Computed binding of a minibinder to a GNAT acetyltransferase from Granulicella aggregans

A loop tryptophan was the most distinctive residue of the site examined on the GNAT superfamily N-acetyltransferase from Granulicella aggregans. Enzymes of this superfamily transfer an acetyl group from acetyl-CoA. Every structure and every outcome below was computed; nothing was measured at the bench.

Target sequence: MSSGFPVSAPIIVEDPAVLQQVGRLRILAWEADGELPSFAPRAEVWIDEHDSHAVNWVILCDGLPIAAARLCVHKRISELPDIASLIGYEDSLVPPVAAFTRLVVSPAFRGRGLSKELDGMRLAAAQEEGCRSAVVVTHVPARMRQLRAAGFRNLGESHHRTVTFAPSCVFSRDIGGVEMVPEGGDTWL

Starting binder, 67 residues: MKLKEYDYKGLSFKLQIAPVSVDEKNKNVMVTIFFENGYSFTLPVPESTPEEELNEIAVKIFKELNK

In silico complex, binder last:
Amino acid sequence: MSSGFPVSAPIIVEDPAVLQQVGRLRILAWEADGELPSFAPRAEVWIDEHDSHAVNWVILCDGLPIAAARLCVHKRISELPDIASLIGYEDSLVPPVAAFTRLVVSPAFRGRGLSKELDGMRLAAAQEEGCRSAVVVTHVPARMRQLRAAGFRNLGESHHRTVTFAPSCVFSRDIGGVEMVPEGGDTWL
Amino acid sequence: MKLKEYDYKGLSFKLQIAPVSVDEKNKNVMVTIFFENGYSFTLPVPESTPEEELNEIAVKIFKELNK
């Protein structure tokens, strides 16, 4: 049984004020892990251009965000968030692609399966949207093990870094399981 | 949007600065730095960060990536 204070179920973020709180959580969680470069001026909130069209989930404790995750769905690989991280791996992704990004869990709430629960929410939503592939980029060895256990495969190292100097790997998995036959061609087989 | 090219302290790199939709009190930009050796790095900084400071940051990031 997990110990600690009760947390909410994952909730889709619809209120811009809550999205701003999620953006603060992103900064705080990365700082707690020693990620953000200490020699750079501190950003108070991390919200990017993809947040306006993404689906974000938040988990609350006493009304305060303590975990969050983002799903971006794109029919064109060139439109994926953090596209620099995916250079060289585009042929391993079958659109529509679900990008799982911005997973953060406050350190005090780790070890309770919250990241796995958020992965489940994102996978279900990606399946509803008809996505054929999911992609995740991570530098965290424990996250890599979690992804492999969830059926993701490691495609290789990326030369791109987001907020961290640690080497990152690109992970993908097939979702949906239904082959889409391209109109007018036999190109994929 | 557009990549700007820099030569600073013997290092050549490109910066991409993407605006972020936040309220007026939390103005950040996403900065992506592309180095000639094929590495790139993205971080958030305050919108008010001077260009000279971004150049210094790029040099420090390059050194850290190539340790």

The tryptophan, W46, lies in a target loop that also supplies L36, P37, F39, A40, P41, A43 and V45. Beside it run a target strand with H160 and R161 and a loop ending in F165. In the starting model, the binder met this surface with strand 4 and helix 1. Binder F41 lay against target P37, R161, V163, T164 and F165, while S40 and T42 hydrogen-bonded to H160 and paired through their backbones with the target strand. Binder P44 covered L36, A43 and W46. On the helix, I57, K60, I61, E64 and L65 faced a largely nonpolar patch of A40, P41, F39 and F165. Binder N28, on strand 3, hydrogen-bonded to the backbone of target V45.

Each round made its substitutions in the working design, the best so far. Where several were made together, the outcome belongs to the set.

Round 1. The substitutions were V45A/I61M/L65M. Binder V45, on strand 4, touched target P41; on helix 1, I61 lay against F39 and F165, and L65 against F165. The set was strongly disfavored by the calculation, and the starting design remained the working design. A45 and M61 kept their neighbors, but M65 had no lasting contact, and binder F41 and L43 both lost P37. Methionine is more flexible than leucine or isoleucine, which may have loosened the helix's hold.

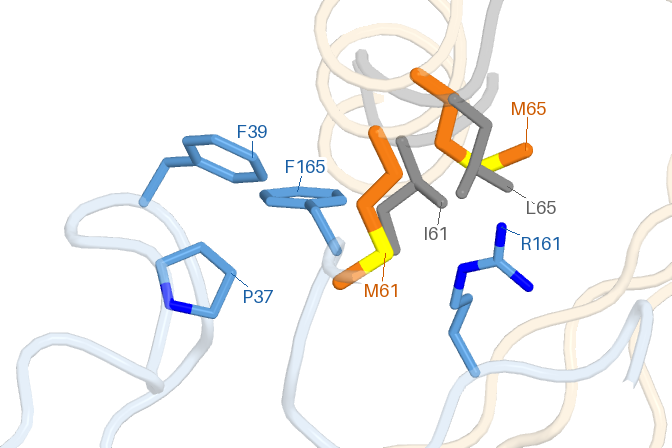
Close-up of I61M and L65M, with the old side chains in gray, the new ones in orange and target residues P37, F39, R161 and F165 in blue. Only one of the repeated predictions is pictured each time, with dashes for its possible hydrogen bonds; the text counts only contacts that most of the models share.

Round 2. The substitutions were N26I/M30I/I61V. Loop residue N26 only grazed Q20, R24, E44 and V45 of the target, M30 on strand 3 touched W46 and D48, and I61 met F39 and F165. The calculation favored this set, and all three substitutions were carried forward. I30 kept W46 but gave up D48, V61 held both its phenylalanines, and I26 still made only slight contact. Branched side chains such as isoleucine suit a strand, a possible benefit at position 30.

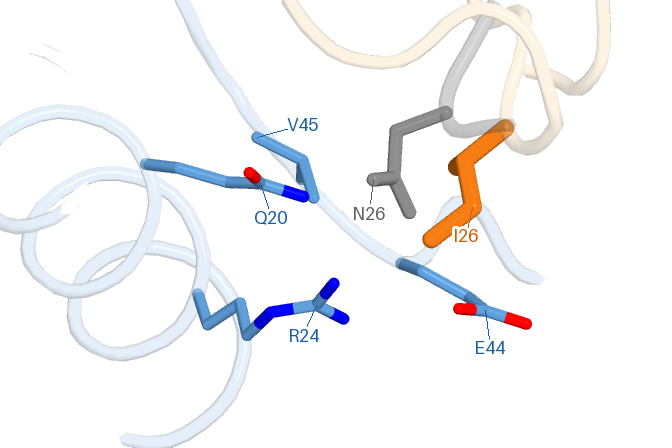
Close-up of N26I, with target residues Q20, R24, E44 and V45.

Round 3. The substitutions were S40E/T42H/V45H/V61L. S40 and T42 both hydrogen-bonded to H160 and paired with the target strand, and T42 also touched W46. Binder V45 lay on P41, and V61 on F39 and F165. The set was strongly disfavored, so the working design stood. The model gave no reliable placement for the new side chains, so their contacts cannot be read. Larger, more polar groups at three neighboring strand positions may have been hard to fit.

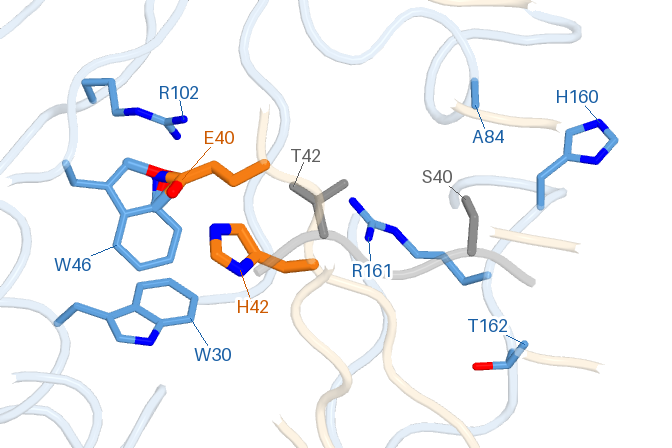
Close-up of T42H and S40E, with target residues W30, W46, A84, R102, H160, R161 and T162.

Round 4. The substitutions were L43V/V45T/E53P. L43 on strand 4 touched P37, while binder V45 and helix residue E53 both touched P41. Again the calculation strongly disfavored the set, and the working design was kept. V43 still reached P37, but T45 only brushed target A43, and P53 had no lasting contact. Losing two contacts with P41 is a plausible cause, threonine being more polar than valine.

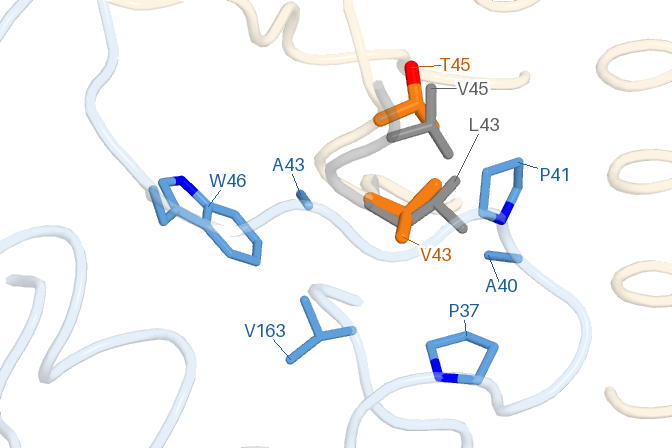
Close-up of L43V and V45T, with target residues P37, A40, P41, A43, W46 and V163.

Round 5. The substitutions were D23E/P44G/P46W/V61A. Loop residue D23 hydrogen-bonded to Q20, P44 covered L36, A43 and W46, P46 touched P41 and R42, and V61 met F39 and F165. This combination was strongly disfavored, leaving the working design unchanged. No dependable position was predicted for the new residues. Glycine has no side chain with which to replace the proline beside W46, a likely part of the cost.

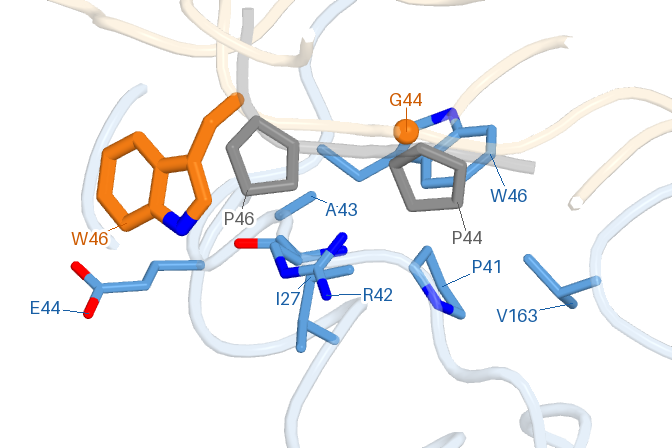
Close-up of P44G and P46W, with target residues I27, P41, R42, A43, E44, W46 and V163.

Round 6. The substitutions were V45T/E53D/K60Y/L65W. Binder V45 and E53 touched P41, K60 touched F39, and L65 touched F165. By the calculation the set was strongly disfavored, and none of it was kept. Y60 moved onto P37 and F165, and W65 onto H160 and R161. T45 and D53 made only marginal contact, V61 lost F39, and F41 lost P37. The two bulky aromatics probably displaced neighbors that had fitted well.

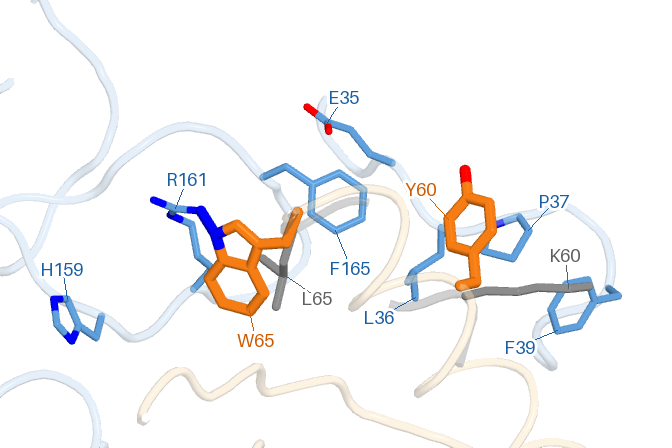
Close-up of K60Y and L65W, with target residues E35, L36, P37, F39, H159, R161 and F165.

Round 7. The substitutions were D23R/V61I/L65A. D23 hydrogen-bonded to Q20, V61 lay against F39 and F165, and L65 against F165. The result was strongly disfavored, and the working design did not change. I61 held both phenylalanines, but A65 hardly reached F165, and R23 lost Q20 for a faint touch on P16. Alanine is probably too short to cover F165 from position 65.

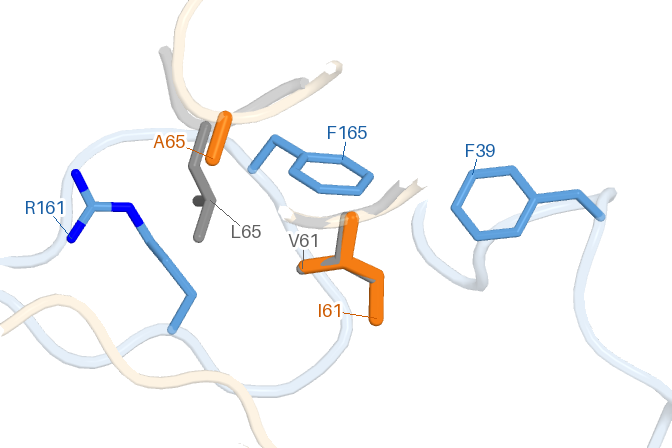
Close-up of V61I and L65A, with target residues F39, R161 and F165.

Round 8. The substitutions were T42S/V61L/E64I. T42 touched W46, hydrogen-bonded to H160 and paired through its backbone with R161 and V163; V61 met F39 and F165, and E64 met F165. Even this conservative-looking set was strongly disfavored, and it was dropped. The new side chains could not be placed with confidence. Serine lacks threonine's methyl group, so less nonpolar surface would be available to W46, though nothing here isolates that effect.

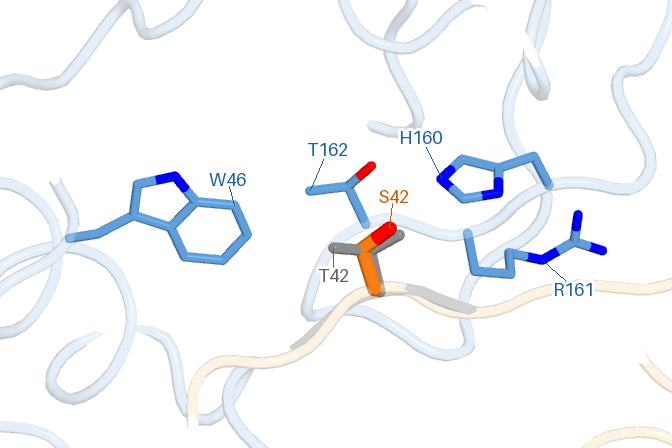
Close-up of T42S, with the variant laid onto the earlier design's pose and target residues W46, H160, R161 and T162.

Round 9. The substitutions were N28M/I30L/F41L. N28 touched A43 and hydrogen-bonded to the backbone of target V45, I30 lay on W46, and F41 spanned P37, R161, V163, T164 and F165. The calculation strongly disfavored the change, so the working design persisted. The model did not settle on contacts for the new residues. Leucine has no aromatic ring and is smaller than phenylalanine, so it would be expected to cover less of F41's broad contact area.

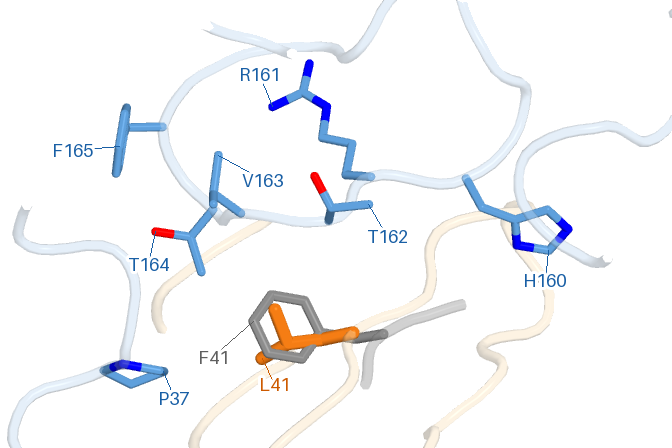
Close-up of F41L, with target residues P37, H160, R161, T162, V163, T164 and F165.

Round 10. The substitutions were V20Y/I26H/T32Q/F34L. On strand 2, V20 touched I47 and D48; I26 grazed the Q20, R24, E44 and V45 area; and T32 and F34, on strand 3, only skimmed H160 and A84. The set was disfavored, less severely than those just before it, and was not adopted. Y20 added E49, H26 gained a hydrogen bond to R24 and contacts with E44 and V45, and Q32 settled on H160. L34 lost its slight contact. These mostly added contacts do not explain the poorer outcome.

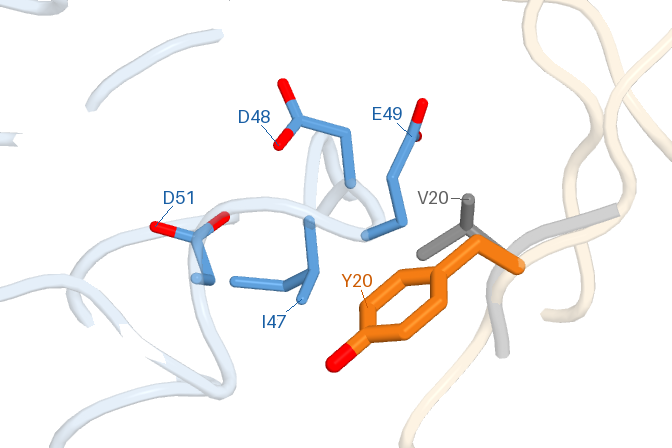
Close-up of V20Y, with target residues I47, D48, E49 and D51.

Round 11. The substitutions were I26V/N28Y/I57P. I26 made only slight contact, N28 touched A43 and hydrogen-bonded to the backbone of target V45, and I57 on the helix touched A40. This set was strongly disfavored, and the working design continued. Y28 lay against A43 and V45 without the hydrogen bond, V26 had no steady partner, and P57 reached F39 and A40. Proline disrupts helices, so P57 may have cost stability despite its added contact.

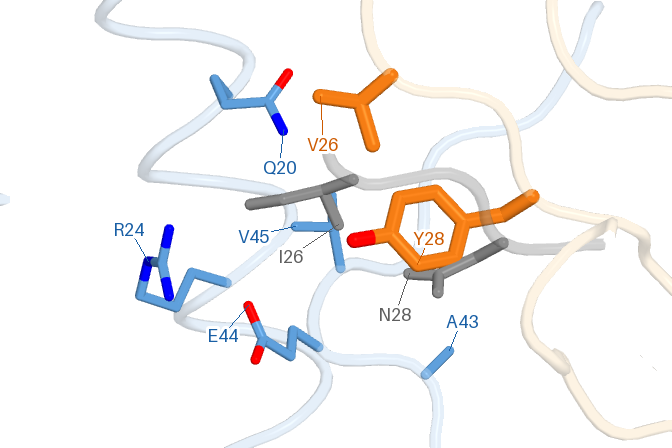
Close-up of N28Y and I26V, with target residues Q20, R24, A43, E44 and V45.

Round 12. The substitutions were G38S/E53Q/L65Y. G38 on strand 4 barely met H159, E53 touched P41, and L65 touched F165. The calculation disfavored the set, though not by the widest margins, and the working design was retained. S38 and Q53 behaved much as before. Y65 hydrogen-bonded to the backbone of H159 and R161 and lay on R161, but lost F165. The new polar contacts may not have repaid that nonpolar loss.

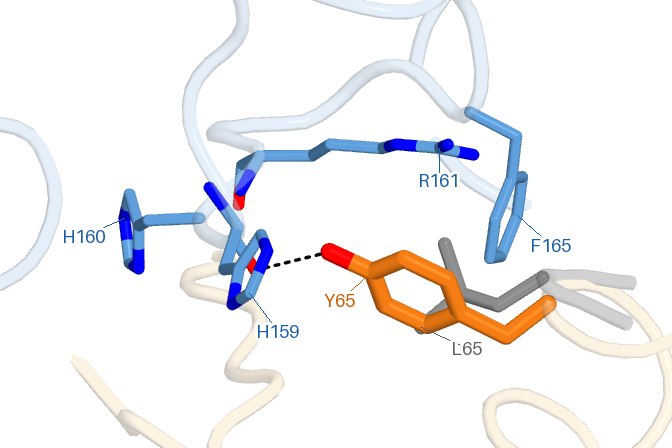
Close-up of L65Y, with target residues H159, H160, R161 and F165.

Round 13. The substitutions were V22A/I26V/Y39F. Loop residue V22 touched Q20 and I47, I26 grazed its surroundings, and Y39 on strand 4 lay on H159. The set was neither favored nor disfavored, coming out level, and the working design was left as it was. A22 lost its contacts, V26 gained target V45, and F39 stayed on H159. Phenylalanine lacks only tyrosine's hydroxyl, which therefore seems to matter little here.

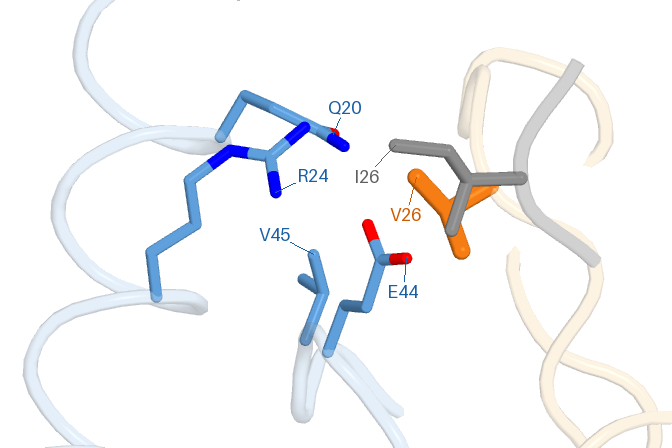
Close-up of I26V, with target residues Q20, R24, E44 and V45.

Round 14. The substitutions were D23S/K25E/L43F/N55K. D23 hydrogen-bonded to Q20, L43 touched P37, and K25 and N55 had no lasting target contact. The set was favored by the calculation, and all four substitutions entered the working design. F43 covered both P37 and A40, while I57 and E64 gained F39. S23 only skimmed Q20, and binder V45 lost P41. The larger aromatic at position 43 probably buried more nonpolar surface, though its share of the gain is not isolated.

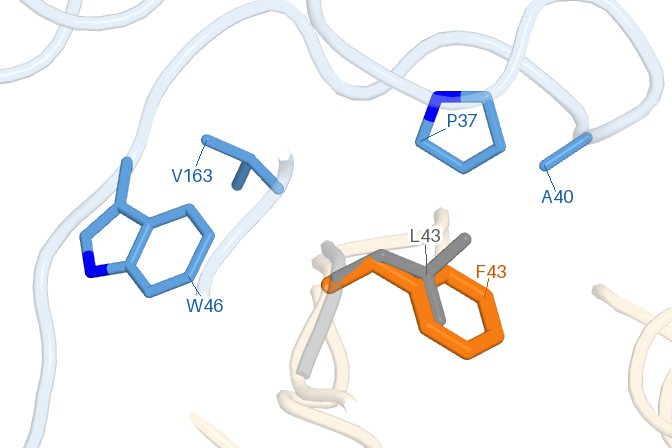
Close-up of L43F, with target residues P37, A40, W46 and V163.

Round 15. The substitutions were N28K/E53W/V61N. N28 hydrogen-bonded to the backbone of target V45, E53 touched P41, and V61 lay against F39 and F165. The calculation strongly disfavored the set, and the working design was not altered. The new side chains had no trustworthy placement. Asparagine is polar, a poor match for the two phenylalanines that V61 had faced.

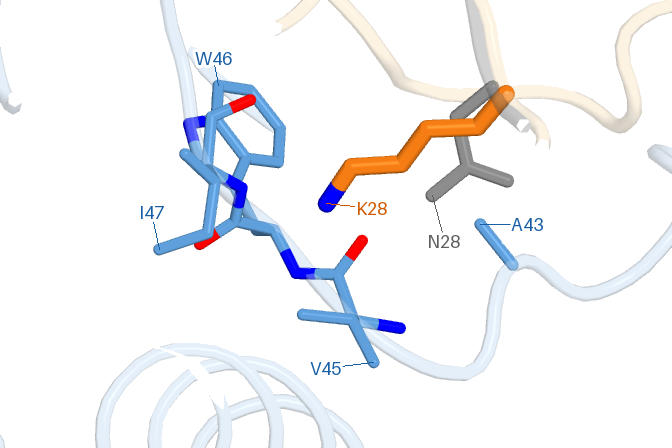
Close-up of N28K, with the variant laid onto the earlier design's pose and target residues A43, V45, W46 and I47.

The design from round 14 was the overall best, strongly favored over the starting design, with a confidently predicted interface. It carries N26I/M30I/I61V and D23S/K25E/L43F/N55K.

Final design: MKLKEYDYKGLSFKLQIAPVSVSEEIKNVIVTIFFENGYSFTFPVPESTPEEELKEIAVKVFKELNK

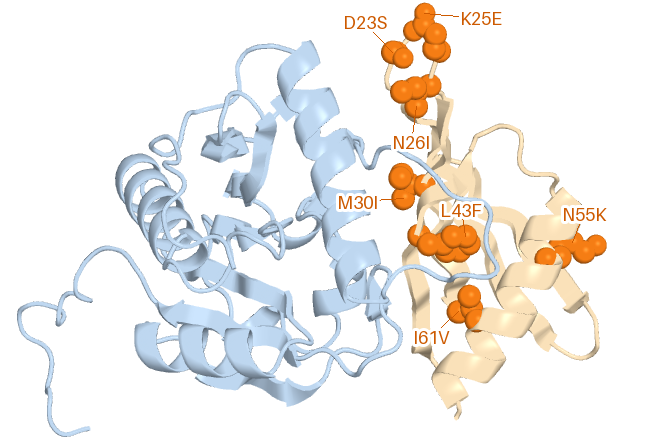
The whole final complex, with the target in pale blue, the binder in pale orange and the side chains that differ from the start as orange spheres.

What this target wants from a binder, as far as the predictions favor anything, is a nonpolar, closely fitted surface framed by a few well-placed hydrogen bonds. Strand 4 carries much of it. Position 41 is best served by a large aromatic that reaches from P37 to F165, and position 43 by a nonpolar group, with phenylalanine favored in its set and valine not. Prolines at 44 and 46 suit the L36, W46 and P41 region. S40 and T42, small and able to hydrogen-bond, suit H160 and the strand beside it.

On the helix, valine at 61 and leucine at 65 fit F39 and F165. Every alternative tried at 65, whether shorter, more flexible or aromatic, came in a disfavored set, as did every replacement of V61. At position 28, asparagine keeps its hydrogen bond to the backbone of target V45; methionine, tyrosine and lysine all arrived in strongly disfavored sets. Isoleucine at 30 suits W46. The edge is more forgiving: position 26 accepted isoleucine or valine, and Y39 could apparently lose its hydroxyl.

The predictions advise against polar or oversized groups facing F39 and F165, proline within the helix, and bulk or charge at positions 40 and 42. Added contacts alone are no guide, as round 10 showed. Most of these lessons rest on substitutions made together, so single changes would be needed to confirm them.